# A nanobody against immunity protein 26

The target is immunity protein 26 of a polymorphic toxin system from Bacteroidota, or possibly one domain of it: MIKSQLILDIFDLIFEDFEFEERLRHQIPFLKEGKTEHSTIGLFVYFDAERGIEKYKIPTENIETKDINGNAIERIDGVHLKNSELKILADINVHIKAGIIDCVEIWNMINDYPTTEPSKYELEQVWVKSKKRKLIRD

The starting binder is a nanobody (VHH): EVQLVESGGGLVQTGGSLRLSCTASGSLSSFLFMGWYRQVPGTQYELVAGITISGYPYYEDSVKGRFTISRDNAKNTLYLQMNSLKPEDTGMYYCAGRQFDESSLSWGQGTQVTVSS

Structure prediction before any mutation:
């Protein structure tokens, strides 16, 4: 069970209008927060998947990208995290591995990222044809 | 190690235009994000404009409508078109980017932009 409200809010916004949105949303109840890897400018939150998630696997050919070395990278982006008091303007990626949600990556474009998850924030959809939804936690 | 090299800075009159270029030694597709930062000496770097690998542009409020960020994957180059320049746009401009699986930005050497009255 995912306990972070920030992660749940990210999923609410970032999967909207994605081709396999409904399947990805059905994966969420099968995810548990696992290891968090901190960096100076951000973090990765990895998930452990419970049995049964495999029926909601997605095809990955539409999101596959390759790095400079030719390795497949599968991710969904398009949401920004903002908190001006903490100097946060962060880009967010949801990484997919073998059709399953693998981790959430948050990285701050303007400063170091705090080691404690912010409880106050704004999330915004930023892709061109999005509804530009904002989600605010005060 | 990927290197970023800026060019296109210089001296220009108020109201003028410049186009900054940033060429990468590797493919631009290796960058999750690229941006133009500027610094007034003794201060933090300020993100002026940025673009994600999916092509979503960002602009700091003071440059919206005047500056345009773009990239040309065929030329392996990031651009910043700077129009209607003001003296307050004066500063050192850096190209910076974040590669996949990196925990920090890679930075160029900088190019000076000076806007005279």
């Amino acid at each position: 069970m995912i306990k972070s409200q920030l992660i749940l809010d990210i999923f609410d916004l970032i999967f909207e209008d994605f081709e396999f949105e409904e399947r990805l949303r059905h994966q969420i109840p099968f995810l548990k927060e696992g290891k968090t890897e901190h960096s100076t400018i951000g973090l990765f939150v990895y998930f452990d998947a419970e049995r049964g998630i495999e029926k909601y696997k997605i095809p990955t050919e539409n999101i596959e990208t390759k790095d400079i070395n030719g390795n497949a990278i599968e991710r969904i982006d398009g949401v920004h995290l903002k908190n001006s008091e903490l100097k946060i303007l962060a880009d967010i990626n949801v990484h997919i591995k073998a059709g399953i949600i693998d981790c959430v990556e948050i990285w701050n474009m303007i400063n170091d990222y705090p080691t404690t998850e912010p409880s106050k924030y704004e999330l915004e959809q930023v892709w061109v044809k999005s509804k530009k939804r904002k989600l605010i936690r005060d | 190690e990927v290197q970023l090299v800026e060019s296109g800075g210089g001296l220009v009159q108020t109201g003028g235009s410049l186009r900054l270029s940033c060429t990468a030694s590797g493919s631009l597709s290796s960058f999750l994000f690229m941006g133009w930062y500027r610094q007034v000496p003794g201060t933090q770097y300020e993100l002026v404009a940025g673009i994600t690998i999916s092509g979503y542009p960002y602009y700091e409020d003071s440059v919206k409508g005047r500056f345009t960020i773009s990239r040309d994957n065929a030329k392996n180059t990031l651009y910043l078109q700077m129009n209607s320049l003001k003296p307050e746009d004066t500063g050192m401009y850096y190209c910076a980017g974040r590669q996949f699986d990196e925990s920090s930005l890679s930075w160029g050497q900088g190019t000076q932009v000076t806007v005279s009255s």

The site lies on the target's strands, which present F44, R75, H80, L89, D91, N93, E105 and W107, bordered by loops carrying I41, I73, D77, M109, I110 and V126. Both chains are numbered sequentially, without an antibody numbering scheme, and every change is in the binder.

All structures and shifts in binding here are computed, not measured. The starting design, our first running best, has no reliably modelled position on the target.

## The three CDR loops

When it comes to F33->W in CDR1, predicted binding gets worse. Neither this variant nor the start settles into a trustworthy pose, so there are no contacts to tell us why the larger ring does poorly.

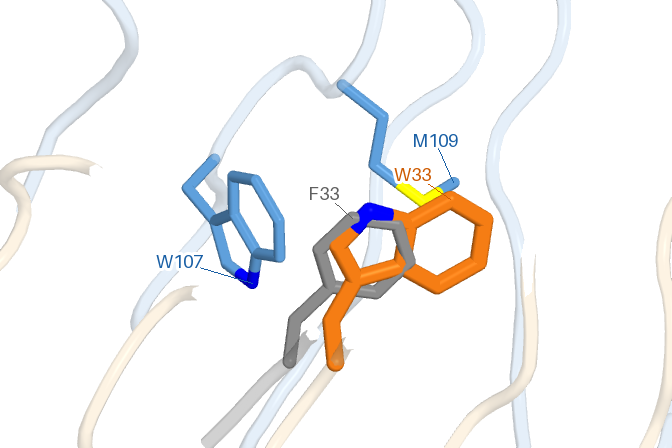
F33->W near target W107 and M109, with the old side chain gray, the new one orange and target residues blue. Throughout, dashed lines are the polar contacts of just the one model drawn; the text counts only contacts that most of the models share.

If I had to sum up the prediction for L32->D in CDR1 with S54->K in CDR2, the word would be worse. The pair introduces two charges, but the binder's placement remains uncertain, and I cannot attribute the loss to either.

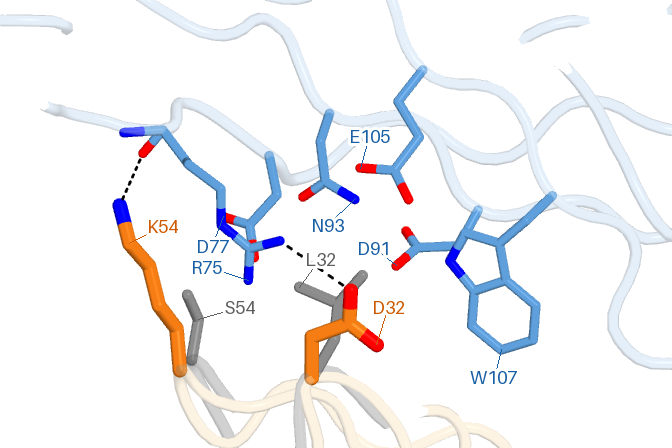
L32->D and S54->K, with target R75, D77, D91, N93, E105 and W107.

Combining S27->D in CDR1 with F100->Y in CDR3 is expected to leave the binder weaker than the running best. Again there is no dependable complex in which to judge the added carboxylate or hydroxyl, and the starting sequence stays.

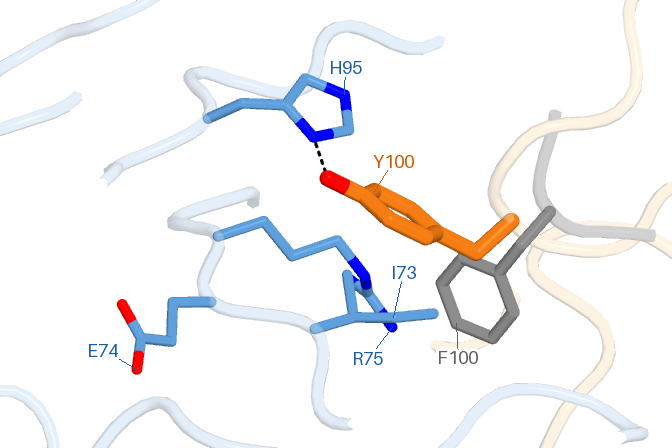
F100->Y, with target I73, E74, R75 and H95.

Following L32->Y in CDR1 and T52->K in CDR2, the target is predicted to be bound far better. Now we have a credible pose. Binder Y32 lies against target W107 and hydrogen-bonds to D91, N93 and W107, while binder K52 forms salt bridges with target D77 and D91.

Both look well matched: tyrosine offers a ring and a hydroxyl where an aromatic residue adjoins polar ones, and lysine brings a long, positive side chain to two carboxylates. They arrive together, so neither gets sole credit, and both go into the new running best.

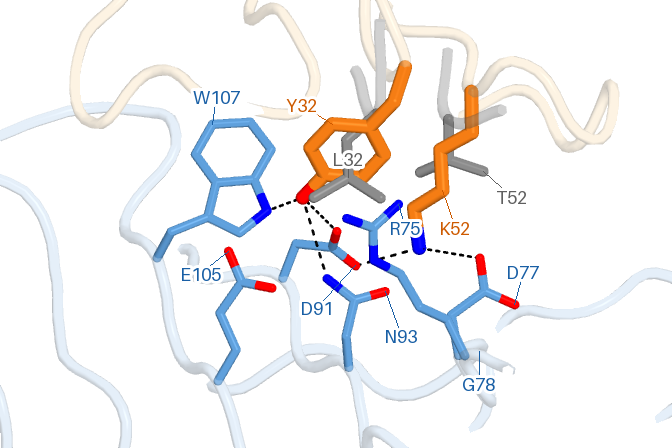
L32->Y and T52->K, with target R75, D77, D91, N93, E105 and W107.

## The target's W107 and its surroundings

With F33->L in CDR1 and S104->T in CDR3, modelled engagement of the target falls sharply. In the running best, binder F33 rests on target W107 and M109, whereas S104 only grazes target I41. The variant has no reliable pose. Position 33 is the likelier culprit, having more contact to lose, but this pair cannot establish that.

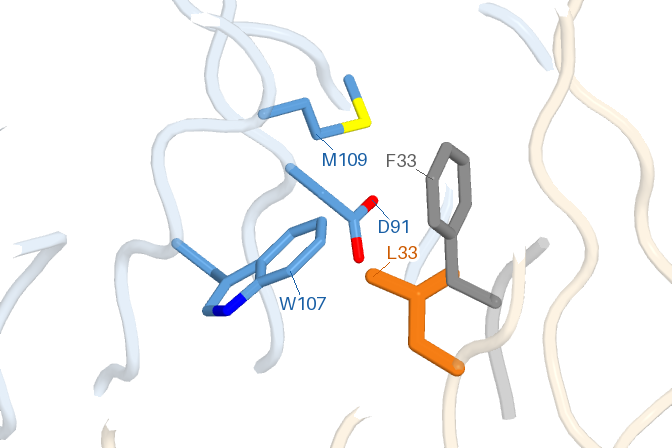
F33->L, with target D91, W107 and M109.

The effect of F33->L alone on predicted binding is a large reduction. The pose dissolves here too, so this change is enough to do the damage. Leucine is hydrophobic, but smaller and branched, and I infer that the surface made by target W107 and M109 needs the flat face of a ring. F33 stays.

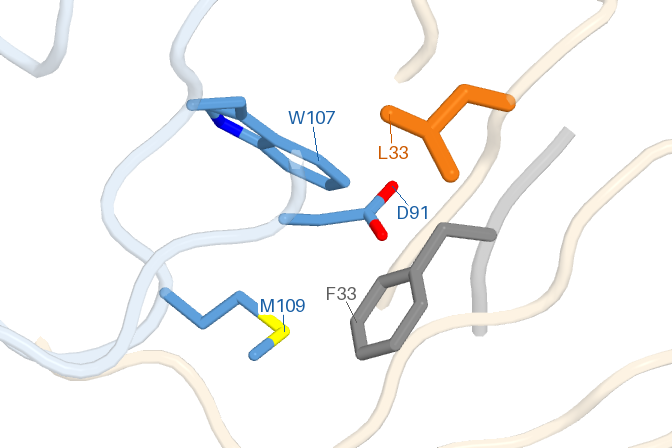
F33->L as a single change, with target D91, W107 and M109.

As for S104->W, predicted binding stays about where it was. The serine's light touch on target I41 gives way to a tryptophan with no consistent partner, and binder F100 stops packing against target R75. The big side chain seems to find nothing to bury itself against, and it is not kept.

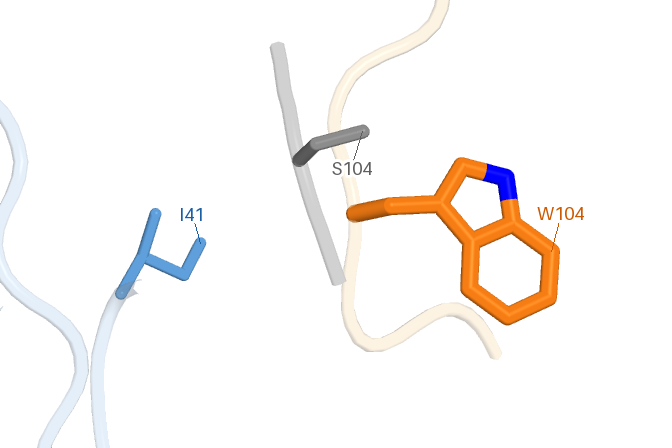
S104->W, with target I41.

In a word, the prediction for Y32->M is neutral. Methionine still lies against target W107 but gives up the tyrosine's hydrogen bonds to D91, N93 and W107, and the binder's framework Q44 loses contact with target K87. Those hydrogen bonds may be worth less than they look, perhaps because polar groups must shed water to make them. The running best keeps Y32.

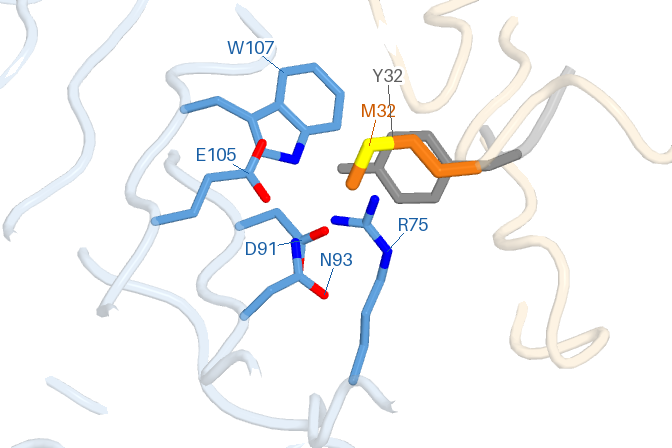
Y32->M, with target R75, D91, N93, E105 and W107.

S30->R in CDR1 is predicted to make the binder stronger than the running best. Neither serine nor arginine holds a steady contact with the target, so the interface does not explain the gain. Longer-range attraction to the acidic target or an effect on loop shape is possible, though speculative. R30 is carried forward.

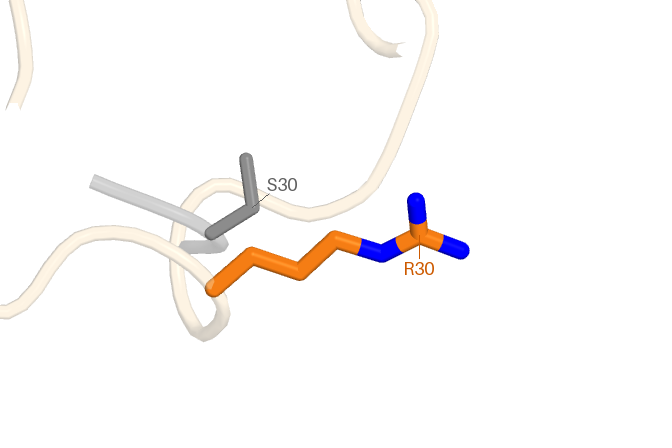
S30->R, with no target residue close enough to be drawn.

After Y32->W together with Y56->W in CDR2, the target is expected to be bound less well. Binder W32 keeps the packing on target W107 but loses the hydrogen bonds Y32 now makes to N93 and W107. Binder Y56 spans target V126, W127 and V128, whereas W56 reaches only V128. A hydrogen bond from binder Q44 to target K87 also goes.

Since methionine at 32 does without those hydrogen bonds, I suspect excess bulk there or the reduced packing at 56, but cannot separate them. Both tyrosines remain.

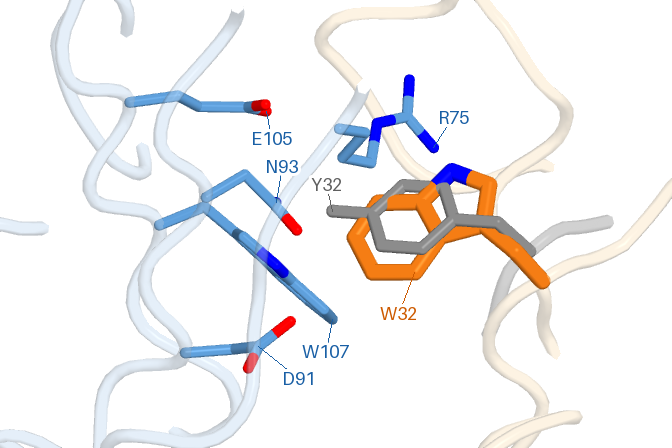
Y32->W, with target R75, D91, N93, E105 and W107.

For the variant pairing S29->N with F33->L, both in CDR1, computed engagement drops steeply. Beforehand, binder S29 sits against target I68 and F33 against W107 and M109; afterwards no pose can be trusted. This matches F33->L alone, so all we learn about the asparagine is that it does not rescue the leucine.

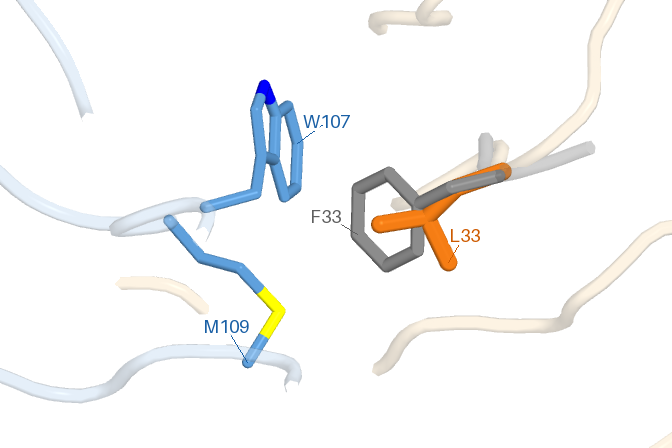
F33->L in the variant with S29->N, with target W107 and M109.

The predicted effect of D101->N in CDR3, judged against the running best, is essentially neutral. Neither side chain has a lasting target contact in this design, which would explain why removing the charge matters so little. D101 is retained.

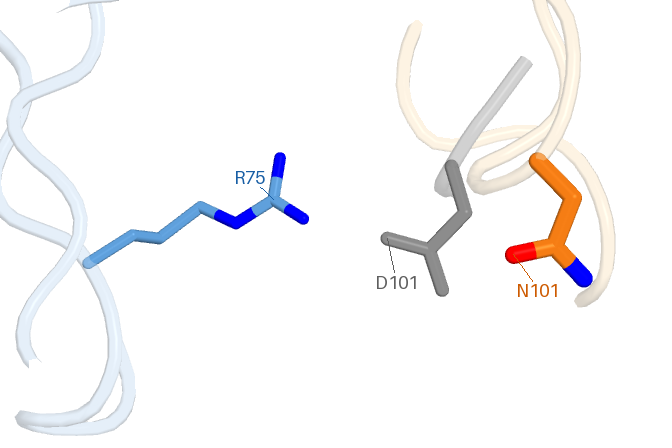
D101->N, with target R75.

Turning to F33->Y with R98->K in CDR3, predicted binding is about unchanged. Binder Y33 covers target W107 and M109 as phenylalanine does, and K98 reproduces the arginine's salt bridge to target E105 and its packing on W107. Keeping a six-membered ring at 33 and a long, positive side chain at 98 appears sufficient. The pair is not adopted.

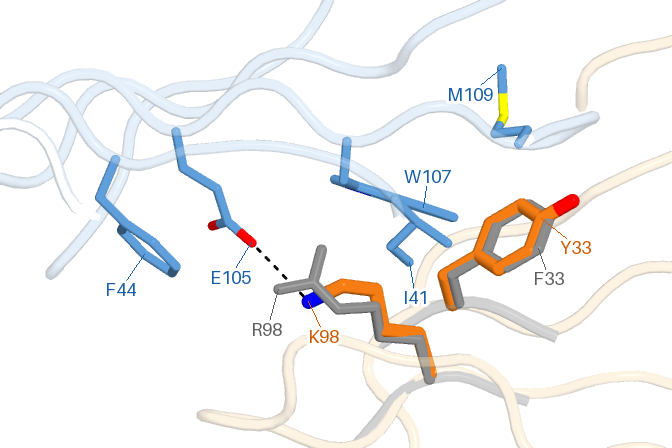
F33->Y and R98->K, with target I41, F44, E105, W107 and M109.

## CDR2 beside the target's T65 and K66

My one-word summary of the prediction for I53->K is worse. Binder I53 just brushes target T65 and K66, while the lysine finds no steady partner, and the hydrogen bond from binder Q44 to target K87 is lost. A positive charge near K66 may be unwelcome, although no direct repulsive contact appears.

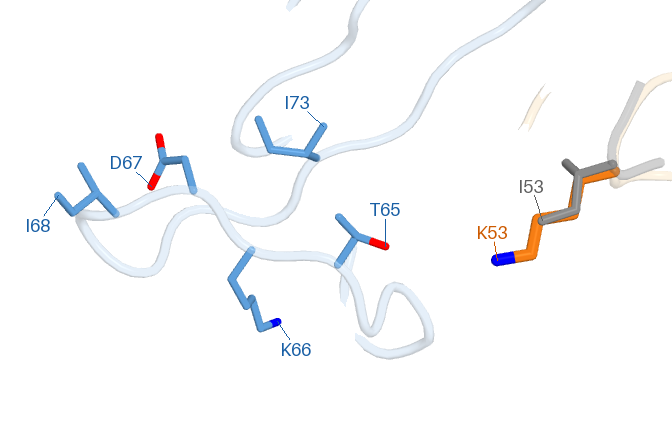
I53->K, with target T65, K66, D67, I68 and I73.

I53->Y is expected to leave the binder about as strong as the running best. The tyrosine turns a glancing contact into real packing on target T65, with no predicted benefit. This edge of the interface seems to accept an uncharged side chain of either size, and I53 stays.

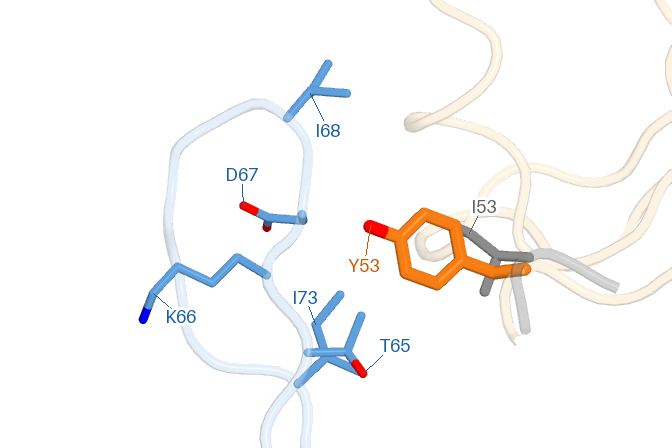
I53->Y, with target T65, K66, D67, I68 and I73.

## CDR3 and CDR2 along the target's strands

Following R98->K with S103->I, both in CDR3, the target is predicted to be bound better. Binder K98 preserves the salt bridge to target E105 and the contact with W107. At 103, serine scarcely reaches target S39 and I41, but isoleucine nestles against S39, I41, G42, L43 and F44 and gains a backbone hydrogen bond to S39.

A branched hydrocarbon suits this largely nonpolar patch. The new contacts make I103 the likelier source of the gain, although neither change is tested alone. Both are carried forward.

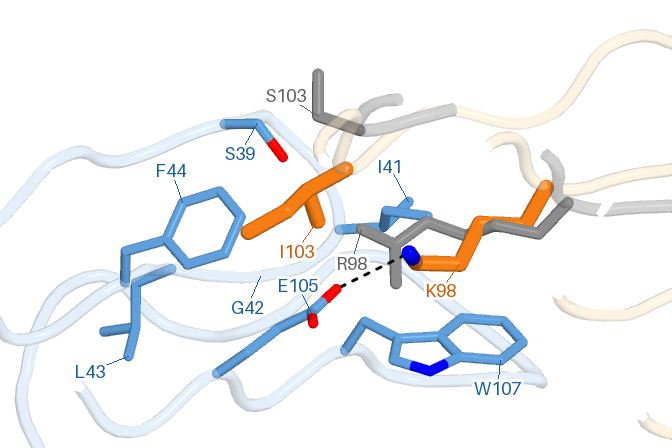
R98->K and S103->I, with target S39, I41, G42, L43, F44, E105 and W107.

With Y58->Q in CDR2, modelled engagement of the target strengthens. Glutamine packs against target L89 just as tyrosine does, and the new interaction appears elsewhere, as a hydrogen bond from binder K52 to target H80. The slimmer, more flexible side chain may let CDR2 settle so that the lysine can reach. This variant becomes the running best.

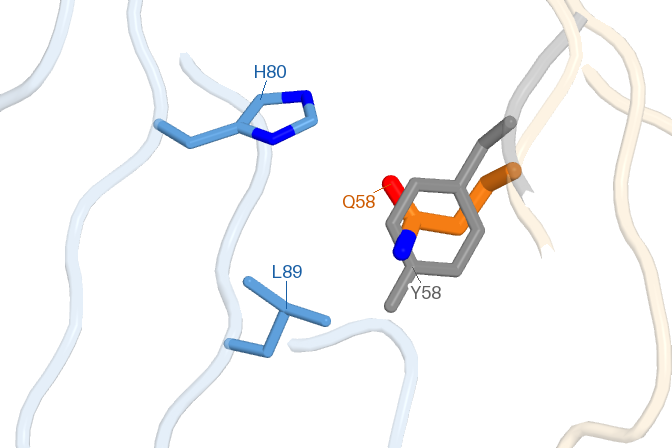
Y58->Q, with target H80 and L89.

The effect of D101->N on predicted binding, judged against this running best, is a reduction. Binder D101 now forms a salt bridge with target R75, and asparagine trades that for faint contact with F44 and H95. Binder Y32 regains packing on target W107, and binder K98 no longer sits close to the like charge of R75, but these apparently do not compensate.

The same change was neutral when D101 had no partner, which suggests that the charge matters once it is paired. The aspartate stays.

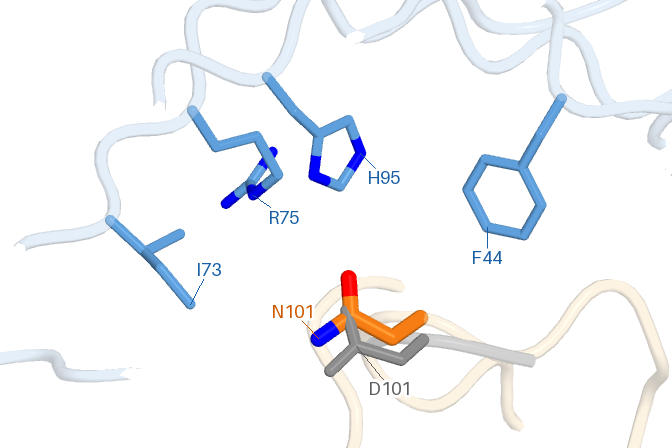
D101->N, with target F44, I73, R75 and H95.

## The whole interface

The best design overall carries S30->R, L32->Y, T52->K, Y58->Q, R98->K and S103->I. It has a confidently modelled interface and is predicted to bind far better than the start.

Its sequence is: EVQLVESGGGLVQTGGSLRLSCTASGSLSRFYFMGWYRQVPGTQYELVAGIKISGYPQYEDSVKGRFTISRDNAKNTLYLQMNSLKPEDTGMYYCAGKQFDEISLSWGQGTQVTVSS

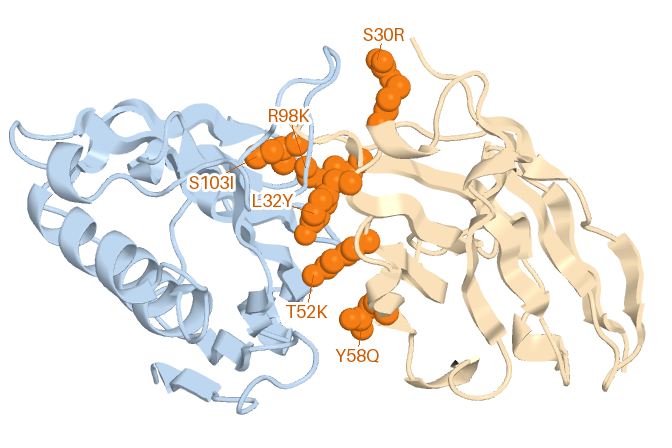
The final complex, with the target pale blue, the binder pale orange and side chains that differ from the start as orange spheres.

The predictions favor a binder that covers the target's nonpolar patches and pairs with the charges between them. The clearest requirement is a six-membered aromatic ring, phenylalanine or apparently tyrosine, at binder position 33, against target W107 and M109. Binder I103 supplies a branched hydrophobe for the target stretch from S39 to F44. Around these, binder F100 lies on target I73 and R75, Y56 on V126 and framework L47 on I110, while framework Y37 hydrogen-bonds to the backbone of M109.

For the charges, the models favor lysine at binder 52 facing target D91 and H80, lysine or arginine at 98 facing E105, and aspartate at 101 facing R75. Binder Y32 ends up packed on target R75 and D91 and hydrogen-bonded to D77, D91 and N93, though methionine does about as well when tried. Glutamine is preferred to tyrosine at 58, beside target L89, and arginine to serine at 30, for reasons the contacts leave open.

Above all, the predictions argue against leucine at 33. They also disfavor lysine at 53, removing the charge at 101 once it meets target R75, and tryptophans at 32 and 56 together. Tryptophan at 33 fares poorly too, though only in the starting design, and larger rings at 53 or 104 bring no predicted gain.